Side-chain swaps in a minibinder against a DUF5333 protein

The target was a DUF5333 domain-containing protein from Rhodobacterales.

Target sequence: MTLRPLCLTLAALLTSAPAFADLKDERRISEGLITVGIAYEISEVCPDISARKIRGLRYLLALKSAASGLGYSSDEIDAYIDDDVEKDRLEVIARQRLAALGARKGDVAAHCAVGRAQVAQDTQVGRLLNPR

Starting binder sequence: DDDDDDDISEEDFRLFREAVKAGDADGAIEYLRRGLEKLKNPKVREEVEKILGFKSNRDAREIIREKAAELAEKFGPYFLLFLLLRFFLR

The predicted pose of the binder on its target:
């Protein structure tokens, strides 16, 4: 019995078998995009609340920078941004979260109320909104 | 702080979006430029202009013209964020 087989076993455990990373599994990135989607949906539906466009741009750049910091290449990030299936999936989630907050599709007053609550609570959604 | 309150006007942003939906690339670029020129803080304007790609060799007019119907149909609330990311951050 030699220490070499045991050392290789320990090294394998310490490195653990890598799972291949995929941007659609990165919750920080997808949660950030859903946050932007919720904010823009509120601003589109509620006439009394506008989107903070430059803050939105800065936030998206921060998400792209975070994806790059996780080791994703520019080509991988660009492919993810251009993925219509993923965009549709995230829009469904954004709509579901709005409904859970009380803002059902077609309910303008509820969207305004949710938007003002987000601003008052200083959530990330609220930081992307400008109540009039 | 108040430095973070400078933003593109709702009128210029709306006109920009409508121009993109109509395939009016020249109008879209002009309304975006107009909105940027109205920003009160020159540091914010410089930041946004850098992000939007003075370093880009891409002709945004051609992209908007070719893709306007697809962009308007597919993006709903993400529409301008996708354009900003695609045109100016590549």

All structures and binding changes described here came from a computational model that judged predicted interfaces, and none was measured.

1. Val48→Phe + Phe75→Asn + Arg90→Pro came out ahead of the starting binder in the prediction. In the binder's third helix, Val48 had reached only the target's Ile54, whereas the phenylalanine lay across Ile54, Leu57, Arg58 and Leu61. Loop positions 75 and 90 made no lasting contact before or after. Fuller cover of this largely hydrophobic patch was the likeliest explanation, although no swap was tested alone. This variant became the baseline, the design on which further swaps were made.

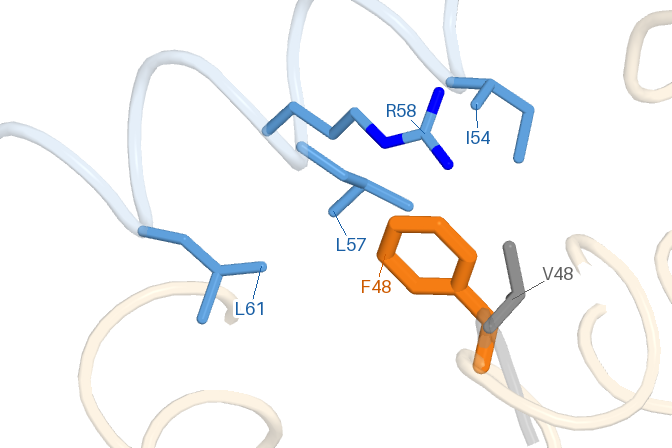
Val48→Phe beside target Ile54, Leu57, Arg58 and Leu61, with the old side chain gray, the new one orange and target residues blue. Only one of the repeated predictions is pictured each time, with dashes for its possible hydrogen bonds; the discussion ignores those that don't recur across predictions.

2. With Ile8→Leu + Tyr78→Asn, predicted binding was reduced. Leucine at loop position 8 kept isoleucine's contacts with target Lys53 and Ile54. Tyr78, in the binder's fifth helix, had hydrogen-bonded to the backbone of target Leu33 and nestled among Leu33, Gly37, Lys87, Leu90, Glu91 and Ala94. The small, polar asparagine only grazed this pocket, which probably accounted for the loss. The baseline was kept.

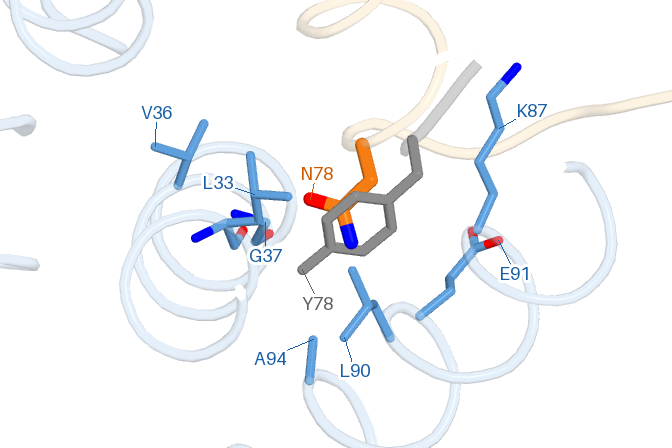
Tyr78→Asn among target Leu33, Val36, Gly37, Lys87, Leu90, Glu91 and Ala94.

3. Ser9→Phe + Val44→Thr + Lys67→Asp was predicted to be strongly deleterious. Phe9 settled against target Lys53 and Ile54, while Thr44, in the third helix, traded valine's hydrophobic contact with Ile54 for a hydrogen bond to Arg58. Asp67 lost lysine's faint contact with target Asp82 and brought negative charge toward an acidic region. The binder also moved, its Asp6 replacing Asp7 at the backbone of target Lys53. No single swap could be blamed, and all were dropped.

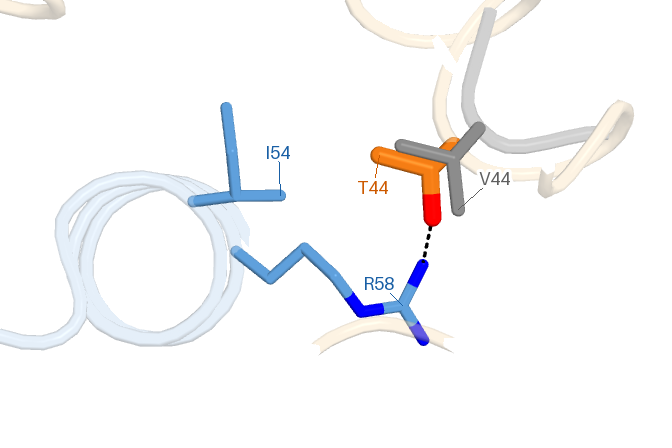
Val44→Thr near target Ile54 and Arg58, with the old binder laid onto the new pose.

4. Lys67→Gln + Tyr78→Phe left predicted binding essentially unchanged. Position 67, in the fourth helix, stayed marginal, brushing target Lys87 instead of Asp82. Phe78 could not hydrogen-bond to the backbone of target Leu33, but it kept tyrosine's other contacts and added Ile34. The ring appeared to matter more than its hydroxyl. With nothing gained, the baseline stood.

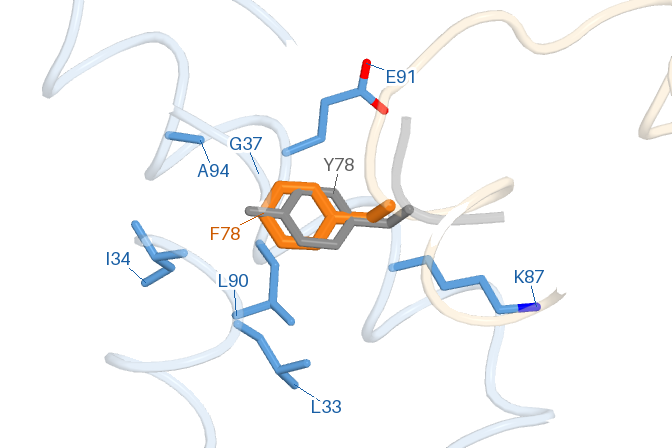
Tyr78→Phe among target Leu33, Ile34, Gly37, Lys87, Leu90, Glu91 and Ala94.

5. Tyr78→Phe on its own was predicted to be neutral. The ring again filled the pocket between target Leu33 and Ala94 without the hydrogen bond. Isolating the swap supported the inference that the hydroxyl was dispensable, although the baseline retained its tyrosine.

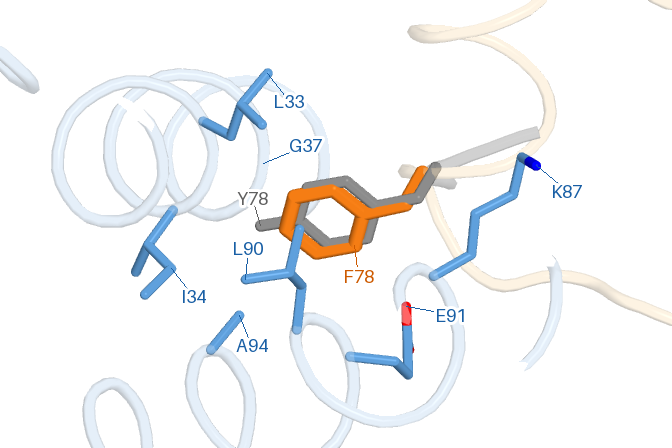
The lone Tyr78→Phe swap beside target Leu33, Ile34, Gly37, Lys87, Leu90, Glu91 and Ala94.

6. Tyr78→Glu came out behind in the prediction. Glutamate held none of the ring's contacts, and the binder's nearby Leu80 and Leu81 lost touch with target Tyr40 and Val36, respectively. A carboxylate is costly to bury and probably suited neither the nonpolar walls of the pocket nor the target's Glu91. The swap was discarded.

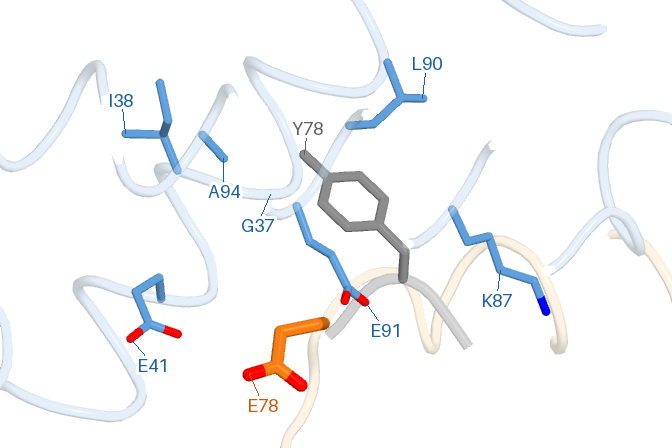
Tyr78→Glu near target Gly37, Glu41, Lys87, Leu90, Glu91 and Ala94.

7. Lys74→Leu was predicted to be harmful. From the loop before the fifth helix, the lysine had formed a salt bridge with target Asp88, and leucine found no partner in its place. This acidic edge of the target seemed to favor a positive side chain over a hydrophobic one, and Lys74 stayed.

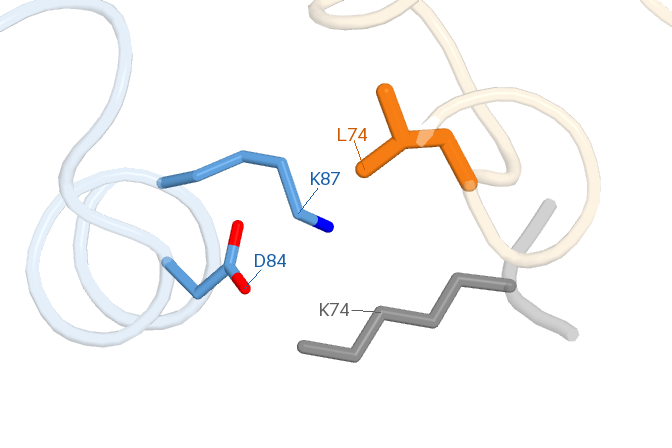
Lys74→Leu near target Asp84 and Lys87, with the old binder laid onto the new pose.

8. Predicted binding was reduced by Ile51→Val + Phe82→Gln + Leu85→Glu. Shortening position 51 removed a slight contact with target Leu61. In the fifth helix, Gln82 hydrogen-bonded to the backbone of target Ile81 but gave up the ring's contacts with Leu33 and Lys87. Glu85 left target Leu60 and formed a salt bridge with Lys64, at the price of lying near the similarly charged Asp78. The new polar bonds apparently did not repay the lost hydrophobic packing, and the variant was set aside.

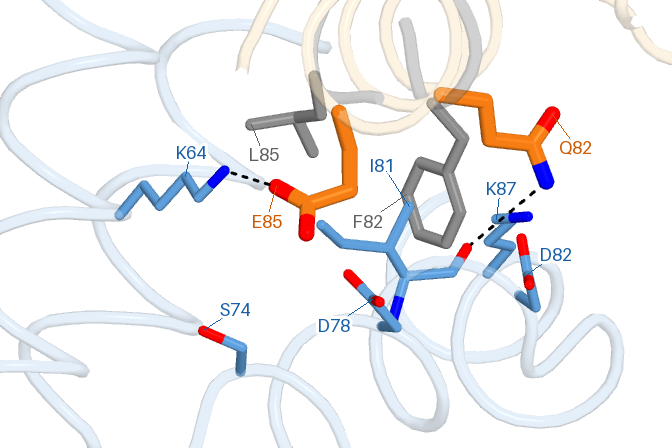
Leu85→Glu + Phe82→Gln near target Lys64, Asp78, Ile81, Asp82 and Lys87, with the old binder laid onto the new pose.

9. Ile8→Glu + Leu81→Ser + Arg86→His fell far behind in the prediction. The binder could no longer be placed reliably, so only the old contacts were informative. Ile8 had rested on target Lys53 and Ile54, Leu81 had covered Val36 and Leu60, and Arg86 had made salt bridges with Asp78 and Asp82. Removing hydrophobic and charged anchors together may have been too much, but their shares could not be separated. The baseline was retained.

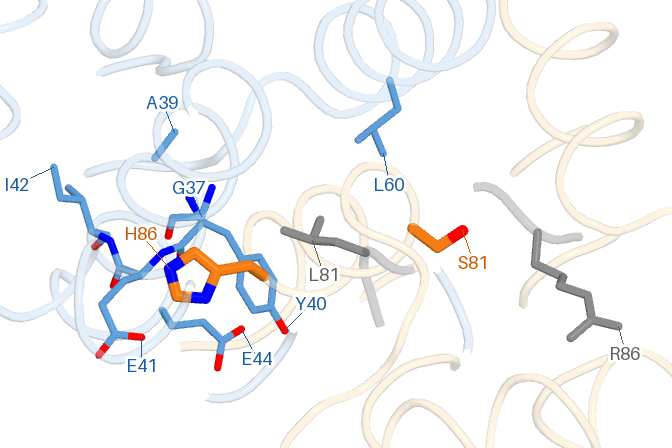
Arg86→His + Leu81→Ser with target Gly37, Tyr40, Glu41, Glu44 and Leu60, the variant laid onto the earlier design's pose.

10. Asp7→Phe + Leu80→Met + Leu89→Phe was predicted to be very harmful. Asp7, in the binder's acidic opening loop, had hydrogen-bonded to the backbone of target Lys53 and Ile54, which a phenylalanine side chain cannot do. The binder slid into a different position, with its Asp5 taking over those bonds. Met80 lost leucine's contact with target Tyr40, while Phe89 met Leu61 and Lys64 much as leucine had. The changes at 7 and 80 were therefore the more plausible causes, and no swap was kept.

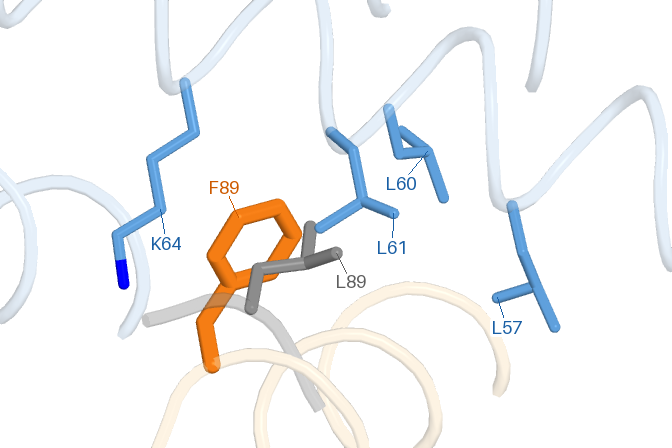
Leu89→Phe beside target Leu57, Leu60, Leu61 and Lys64.

11. For Phe48→Leu + Ile51→Val, the prediction was deleterious. Leu48 still reached target Ile54 and Leu57 but fell short of Arg58 and Leu61, and Val51 also withdrew from Leu61. Both swaps took bulk from the third helix, consistent with this patch favoring broad hydrophobic cover. The baseline did not change.

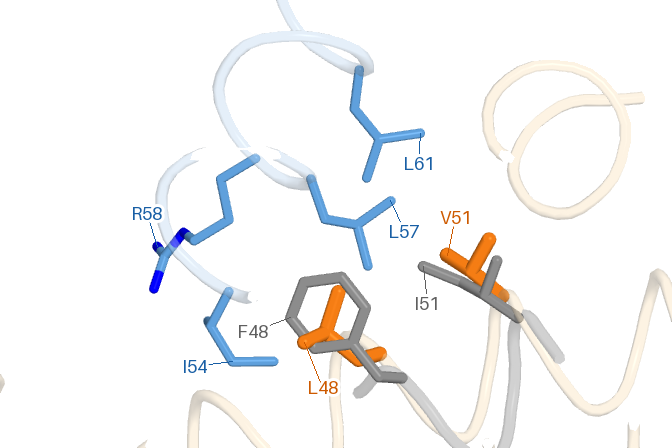
Phe48→Leu + Ile51→Val opposite target Ile54, Leu57, Arg58 and Leu61.

12. Phe82→Leu came out behind the baseline in the prediction. Phenylalanine had spanned target Leu33, Ile81 and Lys87, whereas leucine here touched only Lys87. Hydrophobicity alone seemed insufficient, the broad, flat ring probably fitting the site better. Phe82 was kept.

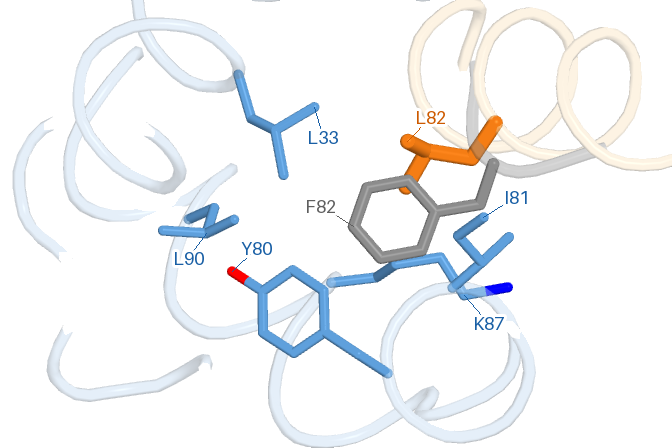
Phe82→Leu beside target Leu33, Tyr80, Ile81, Lys87 and Leu90.

13. Phe82→Tyr + Leu89→Met reduced predicted binding. Tyr82 held target Ile81 but lost Leu33 and Lys87, and Met89, near the binder's end, held Leu61 but lost Lys64. The added hydroxyl may have been hard to accommodate at 82, although the accompanying swap left this uncertain. Neither was carried forward.

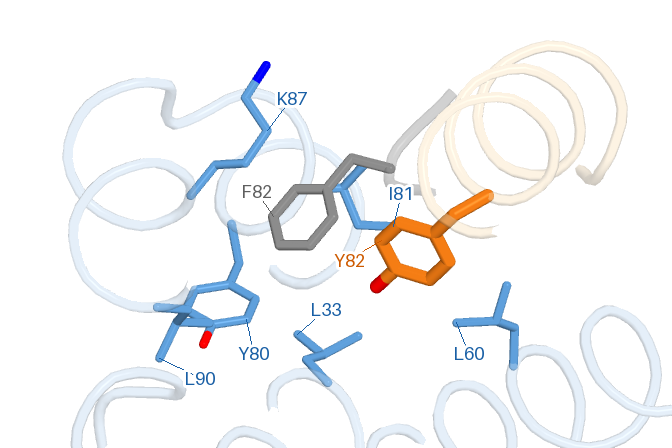
Phe82→Tyr among target Leu33, Leu60, Tyr80, Ile81, Lys87 and Leu90.

14. Tyr78→Leu + Phe82→Leu was predicted to be deleterious. Leu78 touched only target Glu91 and Leu82 only Lys87, so neither reached Leu33, which both rings had covered. Since Phe82→Leu had already been unfavorable alone, the cost at 78 was unclear, but leucine was evidently a poor filler of that pocket. The baseline kept both rings.

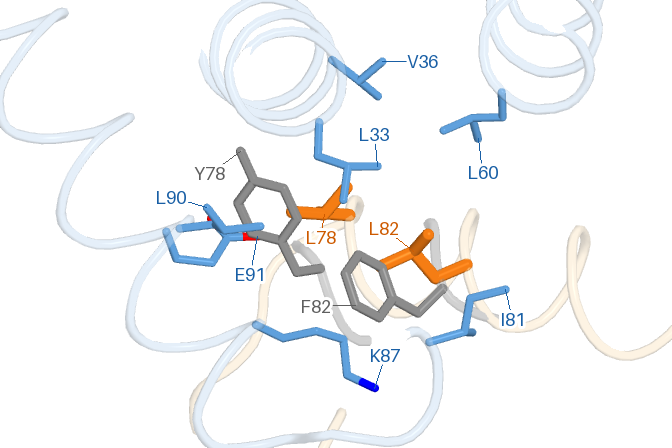
Tyr78→Leu + Phe82→Leu near target Leu33, Val36, Ile81, Lys87, Leu90 and Glu91.

15. With Glu10→Asn + Leu89→Ser, predicted binding was improved. In the first helix, a salt bridge to target Lys53 became a hydrogen bond from Asn10. Ser89 exchanged leucine's packing against target Leu61 and Lys64 for a hydrogen bond to Lys64. Small polar residues may have suited these peripheral sites, but the contacts did not clearly explain the gain or assign it to either swap. This variant became the baseline.

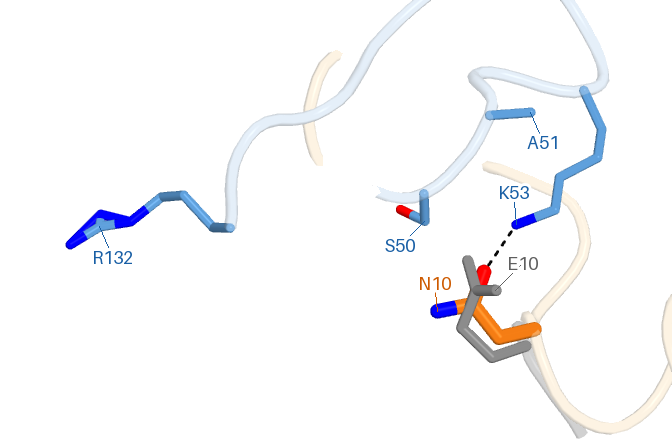
Glu10→Asn near target Ser50, Ala51, Lys53 and Arg132.

16. Ile8→Met + Lys74→Glu + Leu85→Ala came out far behind in the prediction. Met8 kept target Lys53 but lost Ile54. Glu74 forfeited the salt bridge with target Asp88 and reversed the charge facing it, while Ala85 was too short to reach Leu60, Lys64 or Ile81. The binder also shifted on the target. Losses in separate parts of the interface probably compounded one another, and the variant was dropped.

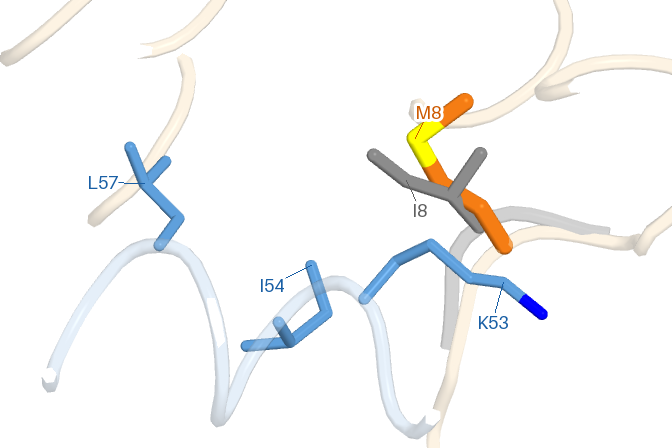
Ile8→Met beside target Lys53, Ile54 and Leu57.

17. Gly76→Lys was predicted to be beneficial. The glycine, in the loop just before the fifth helix, had only skimmed target Glu91. Lysine formed a salt bridge with target Asp88, taking over from the binder's Lys74, and the binder's Glu70 no longer sat near the negative charge of target Asp84. Better charge matching along this acidic edge was the likely reason, and the swap entered the baseline.

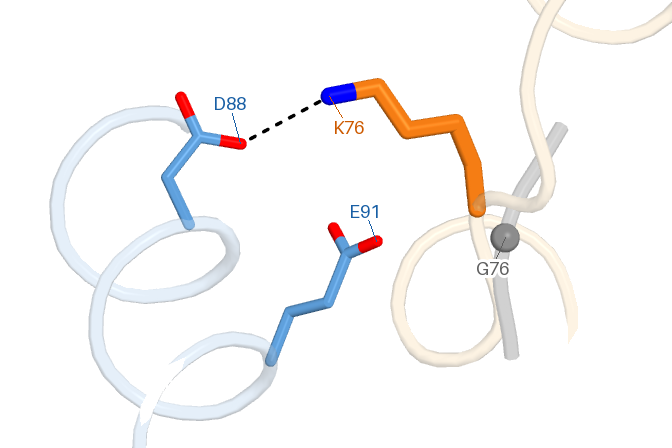
Gly76→Lys near target Asp88 and Glu91.

18. Phe82→Leu + Leu85→Phe was predicted to be harmful. This time Leu82 kept its contacts with target Leu33, Ile81 and Lys87. Phe85 held Leu60 and Lys64, exchanged Leu61 for Ile81 and added a backbone hydrogen bond to Lys64, while the binder's Leu81 moved from target Leu60 to Tyr40. The contacts offered no clear cause, though leucine at 82 had been unfavorable before. The baseline stood.

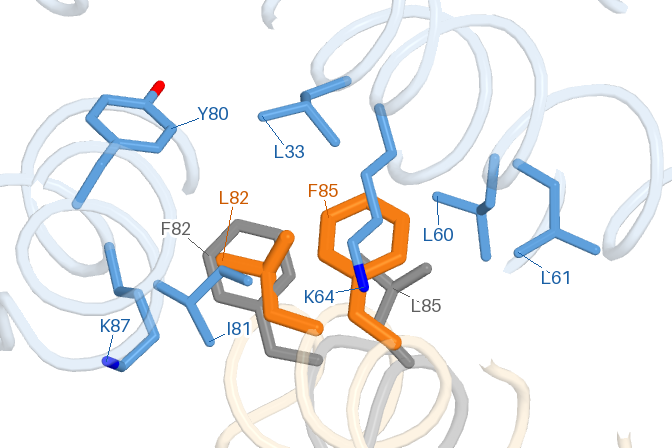
Leu85→Phe + Phe82→Leu among target Leu33, Leu60, Leu61, Lys64, Ile81 and Lys87.

The best design was thus variant 17, carrying Glu10→Asn + Val48→Phe + Phe75→Asn + Gly76→Lys + Leu89→Ser + Arg90→Pro. It came out far ahead of the starting binder in the prediction, with a confidently modelled interface in which Asn75 also hydrogen-bonded to target Glu41.

Final binder sequence: DDDDDDDISNEDFRLFREAVKAGDADGAIEYLRRGLEKLKNPKVREEFEKILGFKSNRDAREIIREKAAELAEKNKPYFLLFLLLRFFSP

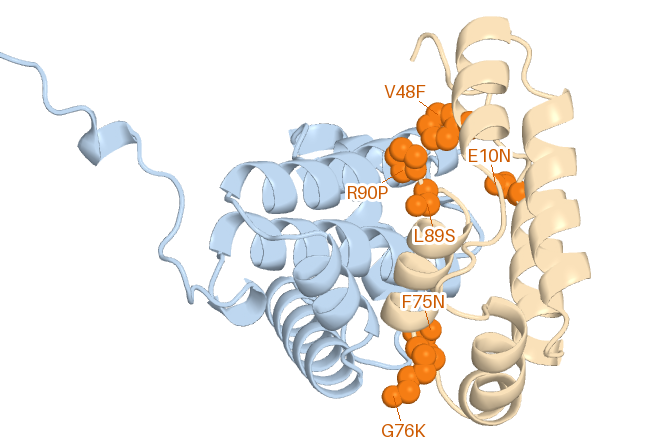
The whole final complex, with the target pale blue, the binder pale orange and the side chains that differ from the start as orange spheres.

Against this target, the predictions favored a hydrophobic center built on the binder's fifth helix: tyrosine or phenylalanine at 78 in the pocket by target Leu33 and Leu90, and phenylalanine at 82 between Leu33, Ile81 and Lys87. Evidence from combined swaps also supported leucines at 81 and 85 against target Leu60, and phenylalanine at 48 across Ile54, Leu57 and Arg58.

Around that center, the predictions favored lysines at binder positions 74 and 76 facing the acidic edge around target Asp88. Less directly, they supported Arg86 beside target Asp82, Asp7 and Ile8 at Lys53 and Ile54, and small polar residues at 10 and 89. The changes to avoid were losing the ring at 48, 78 or 82, putting small or charged side chains in the hydrophobic center, and removing positive charge opposite the target's acidic edge.